The starting design is a 120-residue nanobody directed at an archaeal protein containing a C-glycoside deglycosidase beta subunit domain. Its CDR3 runs along the target's N-terminal segment, while CDR1 and CDR2 cover a largely hydrophobic patch between a helix and a neighboring loop. All structures and outcomes here are computed predictions, not laboratory measurements.

Target sequence: MVKVPSFLLKKLYVKGSLKNTEDGFSFQIKNVLADATINEPMKVFVDGKEIDPANITLTVDSETIAVADVSSAKPFPFKVKMQITISVKGEPLSPGPHKIKIITSTKEYGVVTFEVSDKI

Starting nanobody: EVQLVESGGGVVQPGGSLRLSCAASGFILSKYFSYWYRQAAGIERELIASILLAGNTEYVDSVKGRFTISRDNSENTMYLQMNSLRAEDTGLYYCAAGRLLRKGEMEVYWGQGTLVTVSS

Backbone model:
């Protein structure tokens, strides 16, 4: 048994996907690692500041859900090859690099944490 | 019993080609991450190529465009096709297979290594 290296978890992030939107910003993750069941609201930090879950939505295909609605009773399946757009309502990000940290709880693997840099 | 067995190493001139094979037994290779690592004398073991569970392949810059990782699921075998070999490609090549576990850990199986020598 070894610790999962951080570079492997960073593969979940779609490089270059960070962009500003009409009412905030968005980025994408793609499951390249393993089938997982997300059973709590994920935490998103941008440049070290936690984003209020009420301002975060997940979009797969045309289906959108609030991050805050994910729970053990209403889990979000995150299967291999699924690509999710994570949208944040708030101020647009300044041009240049930003750090994005995600903490998510999975039924199969426990808590998964990774941090990446991307730019606007 | 879980095993990874490499073959195909040898001595080759610069500009030449080799194909490494890695046969897996005791587990289904396509359910694991597939890796090739290499280790040159005096240098840490380096991940050079990978196939993740979405089927995506990735390479370190020094081998990109020259090496190709592949997998034949019916033969439970991964491969490394090495073209345009250079002296700096000399080293011990290991295949590995990994999967995620709980608590930020992963299970990794290693082959014994096969030696590649590129010399004129």

Binder Phe33, Leu47, Leu52 and Leu53 together cover target Phe7, Leu8, Val32 and Leu33, and binder Glu58 forms a salt bridge with target Lys11. In CDR3, the backbones of Gly104 and Met106 pair with those of target Val4 and Val2, while Arg102 lies against target Tyr109. Residues belong to the binder unless marked as the target's. Each mutant is built on, and compared with, the best design so far, called the baseline.

The first mutant, carrying Glu58Asp and Arg102Lys, shows a predicted gain in affinity and becomes the baseline. The shorter aspartate keeps the salt bridge to target Lys11 but no longer packs against it. Lys102 rests on target Glu108 and Tyr109, without arginine's hydrogen bonds to the backbone of that loop. These contacts do not readily explain the gain.

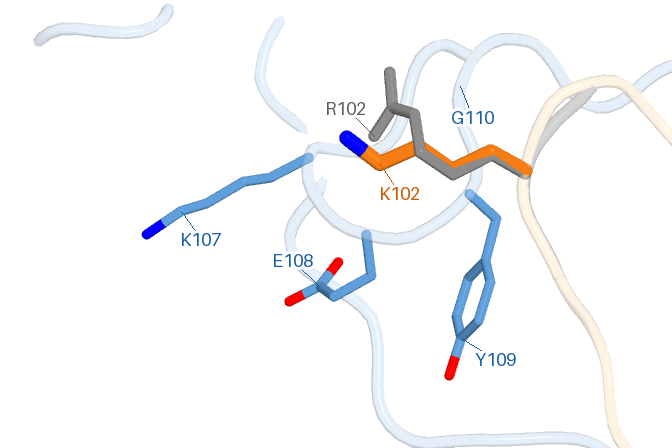
Arg102Lys beside target Lys107, Glu108 and Tyr109, with the old side chain in gray, the new one in orange and target residues in blue. The close-ups each come from a single predicted structure, whose polar contacts are dashed; a bond that most other predictions lack is treated as absent in the text.

Modeling suggests that with Lys103Gly and Gly104Asn the binder gains affinity, and both are kept. The two positions retain their backbone hydrogen bonds to target Tyr109 and Val4, respectively. Shifting the flexible glycine by one position may help the loop adopt its bound shape.

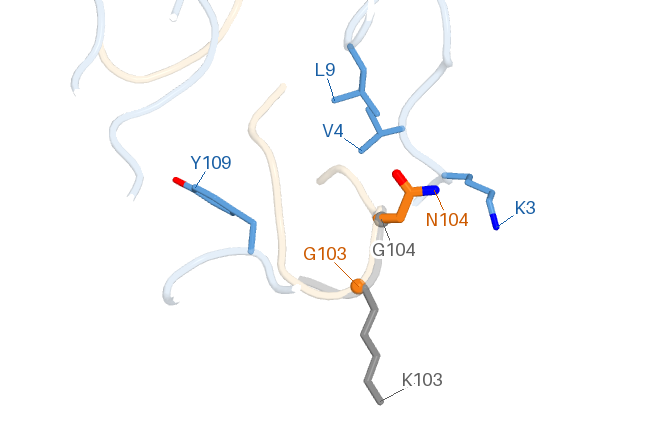
Lys103Gly and Gly104Asn with target Lys3, Val4, Leu9 and Tyr109.

Following Leu53Trp and Asn104Ile, predicted affinity falls steeply. No reliable pose emerges, so the new contacts are unknown. Both original residues make backbone hydrogen bonds, to target Val32 and Val4, and a bulky indole or a β-branched side chain may hinder so close an approach.

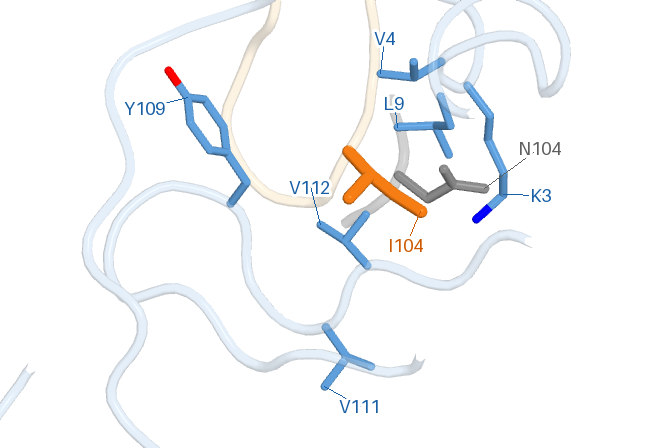
Asn104Ile with target Val4, Leu9, Tyr109 and Val112.

Met106Gln alone is predicted to be worse than the baseline. Glutamine preserves the backbone bond to target Val2 and packs against target Val2 and Val4, but loses methionine's contact with target Leu8. Leu100 also leaves target Leu33. In this setting, the polar amide seems a poorer cover for the hydrophobic surface.

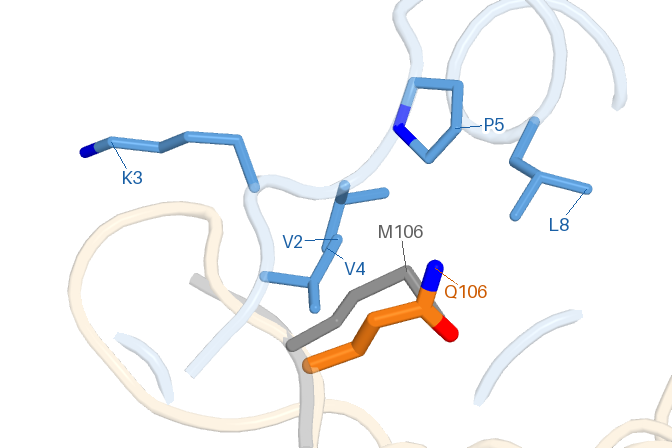
Met106Gln with target Val2, Val4 and Leu8.

Compared with the baseline, the binder carrying Leu53Val and Met106Ser shows a large loss of predicted affinity. Val53 still touches target Leu33 and Val80 but lacks the backbone bond to target Val32. CDR3 slips by two residues, so that Ser106 pairs with target Val4 and Asn104 with target Ser6. Packing against target Phe7 and Leu8 is reduced, and the new hydrogen bonds apparently fail to compensate.

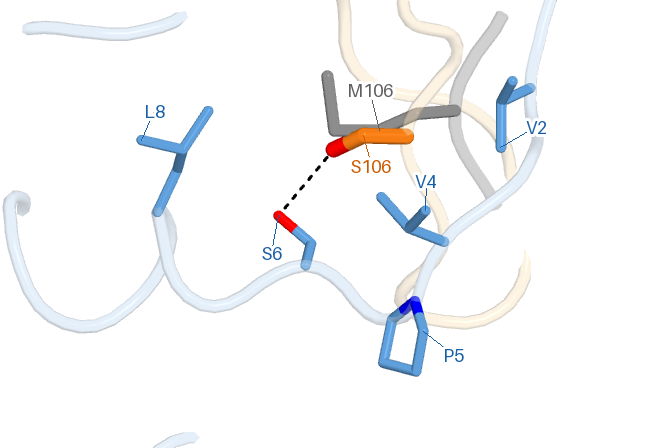
Met106Ser with target Val2, Val4, Ser6 and Leu8.

With Lys102Arg, modeling indicates a gain in affinity, and this reversion enters the baseline. Arginine keeps the contact with target Tyr109 and restores a hydrogen bond to the backbone of target Lys107. The single mutation isolates the benefit, which probably comes from a guanidinium group that combines long reach with several hydrogen bond donors.

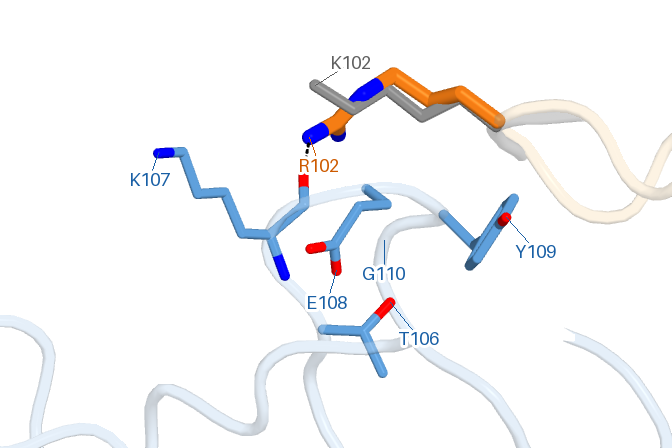
Lys102Arg with target Lys107, Glu108 and Tyr109.

Computed affinity after Leu52Tyr and Asp58Arg decreases sharply, and the binder has no well-defined placement. Leu52 normally fits among target Leu8, Lys11 and Val32, where a tyrosine ring may be too large. Arg58 replaces the acidic partner of target Lys11 with a potentially repulsive positive charge.

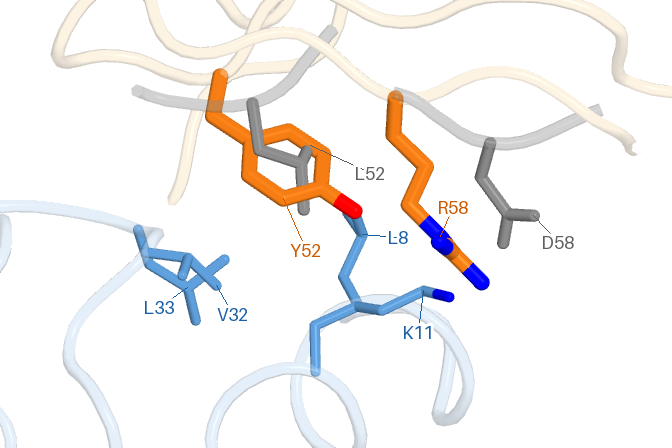
Leu52Tyr and Asp58Arg with target Leu8, Lys11, Val32 and Leu33.

The mutant with Leu53Pro and Asp58His is predicted to be far worse than the baseline. Proline, which has no amide hydrogen, keeps contact with target Leu33 but loses the backbone bond to target Val32 and the packing against target Val80. Histidine touches target Lys11 without a salt bridge. Leu52 and Leu100 also shed hydrophobic contacts, so the penalty may be cumulative.

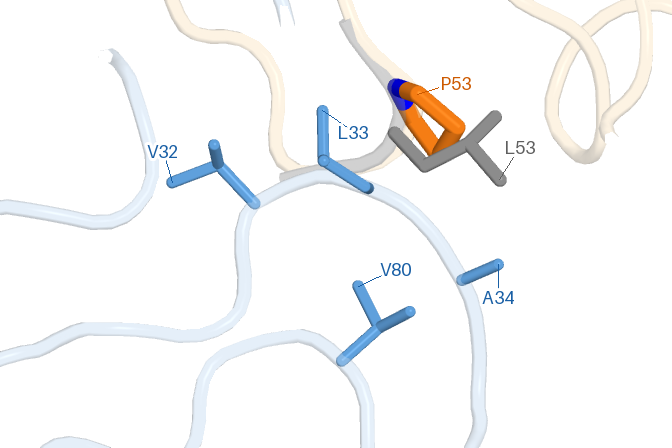
Leu53Pro with target Val32, Leu33 and Val80.

The binder carrying Tyr35Trp and Asp58Gln shows a large predicted loss of affinity, with no dependable pose. Neutral glutamine cannot maintain the salt bridge to target Lys11. Tyr35 only grazes target Leu8, and a larger ring there may crowd its surroundings.

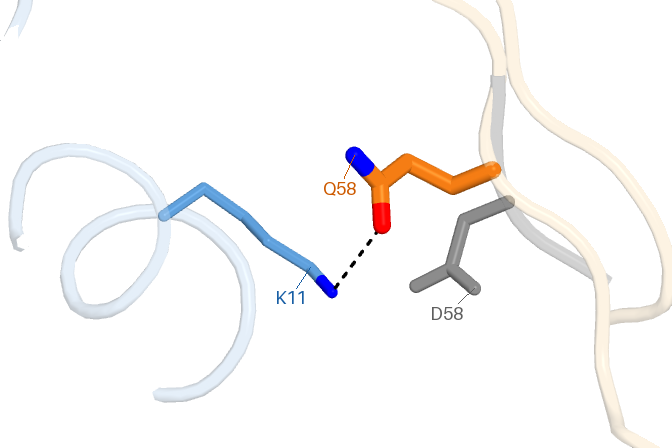
Asp58Gln with target Lys11.

Modeling suggests that with Leu53Pro, Asn56Asp, Asp58His and Met106Gln together the binder gains affinity, and all four are carried forward. Asp56 keeps asparagine's contact with target Val32 and adds a salt bridge to target Lys30. His58 gives up the bridge to target Lys11 and settles against target Phe7. Pro53 rests on target Leu33 without leucine's backbone bond to target Val32, although Ala54 makes such a bond in this design. Gln106 leaves target Leu8, which Tyr35 now contacts, and bonds to the backbone of target Lys3.

Three of these mutations appear earlier in unfavorable mutants. The new salt bridge is therefore an attractive explanation, but Asn56Asp is never tested alone, and the mutations may depend on one another.

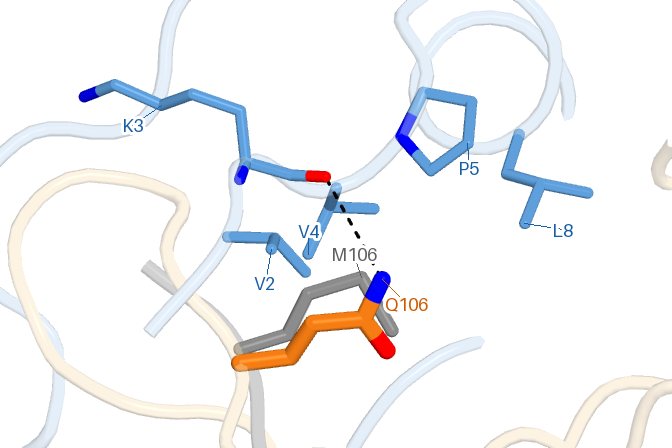
Met106Gln with target Val2, Lys3, Val4 and Leu8.

Following Phe33Tyr, Ala54Trp, His58Met and Asn104Trp, expected affinity drops far below the baseline, and no convincing complex forms. Ala54 and Asn104 hold the backbone close to target Val32 and Val4. Tryptophans could obstruct both pairings, though the other two mutations may also contribute.

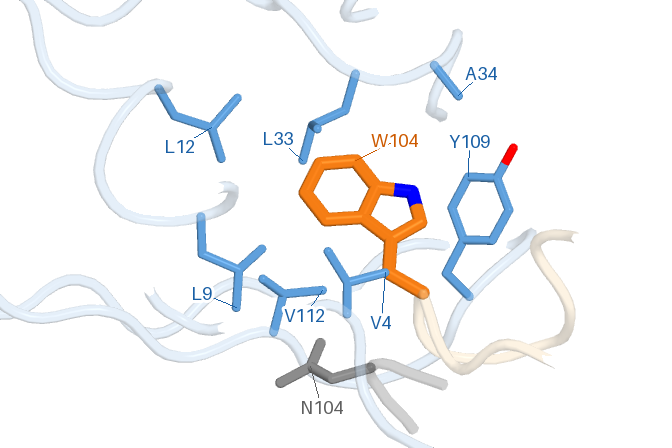
Asn104Trp with target Val4, Leu9, Leu33 and Tyr109.

The combination of His58Leu, Leu100Arg and Arg102Trp is predicted to be much worse, leaving the pose uncertain. Leu100 and Arg102 both lie against target Tyr109 in the baseline. Placing a charge at the first position and removing the guanidinium from the second plausibly disrupts that site, while Leu58 removes the ring beside target Phe7.

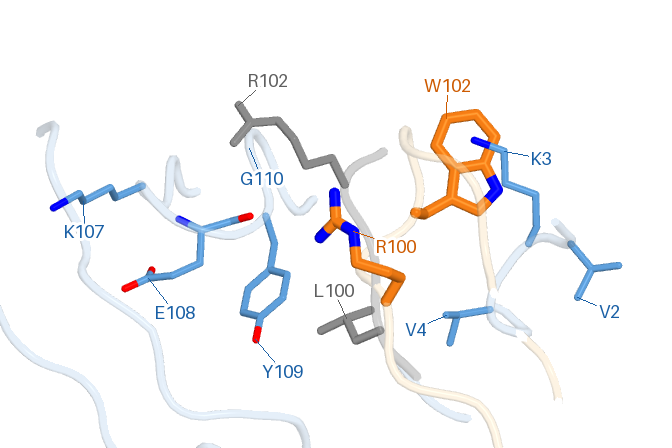
Leu100Arg and Arg102Trp, overlaid on the baseline pose, with target Val4, Lys107 and Tyr109.

Relative to the baseline, the binder with Ser50Arg and Ala54Gly shows a large loss of computed affinity and cannot be placed reliably. Ser50 sits at the edge of contact with target Phe7 and Leu8, probably a poor place for a long, charged side chain. Glycine removes the methyl group next to target Val32 and may loosen CDR2.

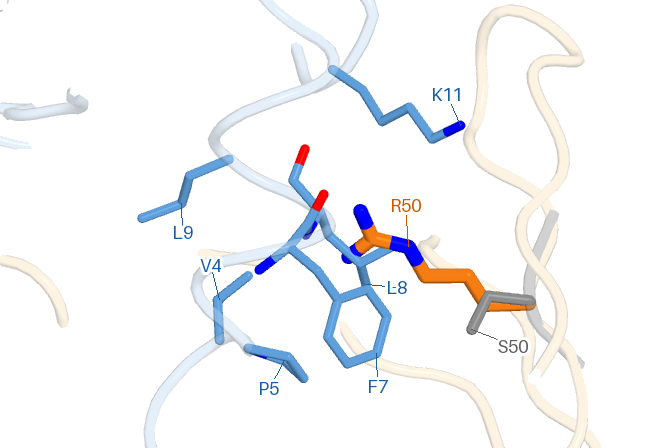
Ser50Arg, overlaid on the baseline pose, with target Phe7, Leu8 and Lys11.

Upon Arg102Gly and Gly103Ser, the modeled binder loses much of its affinity and has no settled pose. Glycine deletes the side chain that reaches target Lys107 and Tyr109. Serine may restrict the turn that lets the backbone of Gly103 bond to target Lys3.

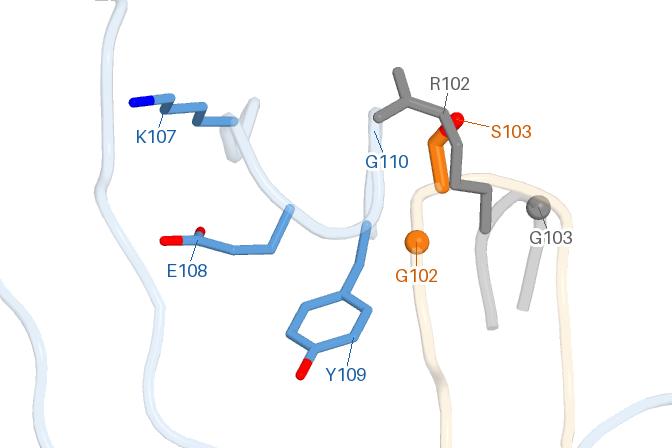
Arg102Gly and Gly103Ser, overlaid on the baseline pose, with target Lys107, Glu108 and Tyr109.

Predicted affinity following Ser50Tyr and Glu105Val decreases greatly, and the binding geometry is unresolved. Tyrosine, like arginine, may overfill the space near target Phe7 and Leu8. Valine also replaces an acidic neighbor of target Lys3, so position 50 cannot be singled out.

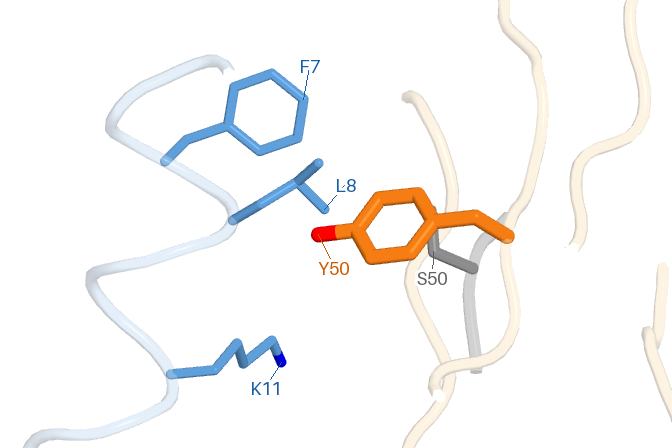
Ser50Tyr with target Phe7, Leu8 and Lys11.

Against the baseline, the mutant with Ser34Thr, His58Asp and Asn104Gly is predicted to be far worse, with no trustworthy pose. Ser34 has no stable target contact, whereas His58 and Asn104 touch target Phe7 and Leu9. Asp58 and Gly104 both occur in earlier baselines, so either the interface has come to rely on their replacements or threonine may disturb the nanobody itself.

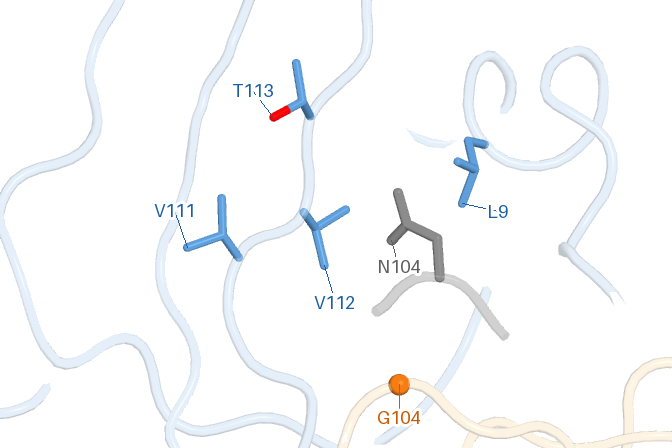
Asn104Gly, overlaid on the baseline pose, with target Leu9, Val112 and Thr113.

The binder carrying Phe33Leu, Glu105Ser and Val108Leu shows a predicted gain in affinity and becomes the baseline. Binder Leu33 preserves phenylalanine's contacts with target Val4 and Leu33. Ser105 touches target Met1, whereas glutamate lies against target Lys3. Leu108 packs against target Val2, which the shorter valine scarcely reaches. Fuller coverage of the target's N-terminus may account for the gain.

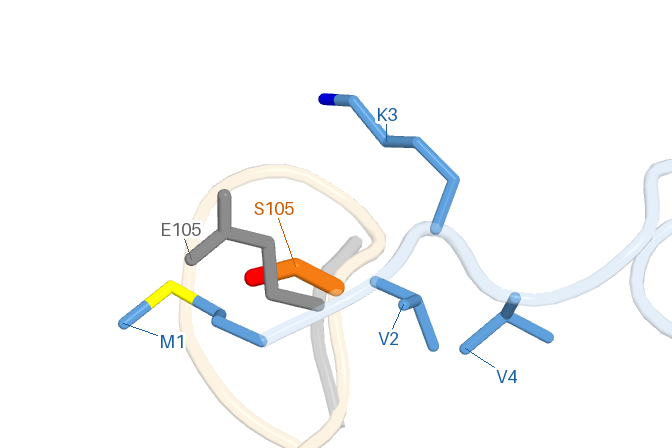
Glu105Ser with target Met1, Val2 and Lys3.

Modeling suggests that with Pro53Gln and Arg102Glu the binder loses affinity. Gln53 adds hydrogen bonds to the backbone of target Val32 and Leu33 and reaches target Val80. However, Glu102 keeps only the packing against target Tyr109, since a carboxylate cannot donate a hydrogen bond to the backbone of target Lys107. Binder Leu33 also parts from target Leu33, and these losses appear to outweigh the additions.

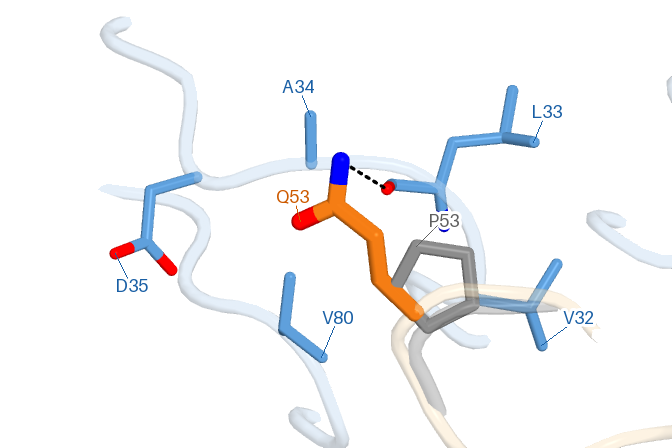
Pro53Gln with target Val32, Leu33 and Val80.

Following Leu52Ile, predicted affinity decreases, and the baseline stands. Isoleucine touches target Leu8, Lys11, Val32 and Leu33, just as leucine does. Nearby, however, Asp56 loses its salt bridge to target Lys30 and its contact with target Val32, and Leu100 replaces binder Leu33 against target Leu33. Branching closer to the backbone may displace the neighboring residues.

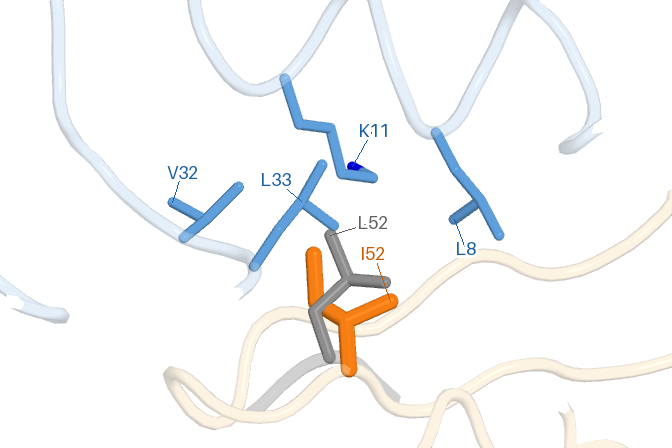
Leu52Ile with target Leu8, Lys11, Val32 and Leu33.

The best design overall carries Phe33Leu, Leu53Pro, Asn56Asp, Glu58His, Lys103Gly, Gly104Asn, Glu105Ser, Met106Gln and Val108Leu. It is predicted to bind far better than the starting nanobody, and its interface is modeled with confidence.

Final nanobody: EVQLVESGGGVVQPGGSLRLSCAASGFILSKYLSYWYRQAAGIERELIASILPAGDTHYVDSVKGRFTISRDNSENTMYLQMNSLRAEDTGLYYCAAGRLLRGNSQELYWGQGTLVTVSS

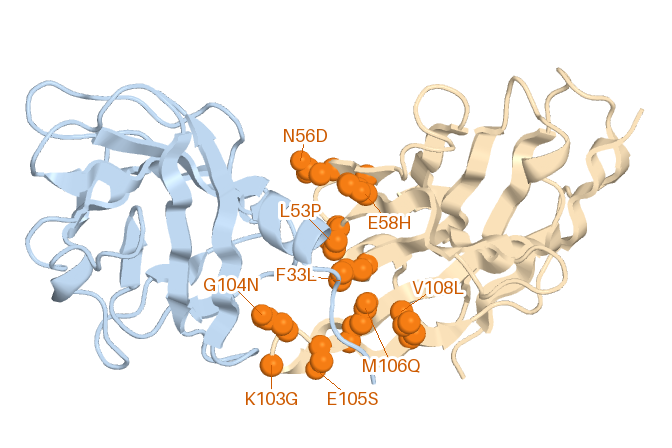
The final complex, with the target in pale blue, the binder in pale orange and side chains that differ from the start as orange spheres.

For this target, the predictions favor backbone pairing supported by closely fitted hydrophobic side chains. Binder positions 104 and 106 pair with target Val4 and Val2, and Ala54 with target Val32. Leucine is preferred to isoleucine at position 52, between the target's helix and loop, and arginine to lysine at position 102, beside target Lys107 and Tyr109. Other features are favored only in combination: aspartate at 56 facing target Lys30, proline at 53, histidine at 58 against target Phe7, glycine and asparagine at 103 and 104, glutamine at 106, and leucines at 33 and 108 against the target's N-terminal valines.

The predictions, here drawn from combined mutations, disfavor large side chains at position 50, bulky aromatics at 52, 53, 54 and 104, loss of the basic side chain at 102, and changes that shift CDR3 out of register along the target's N-terminus.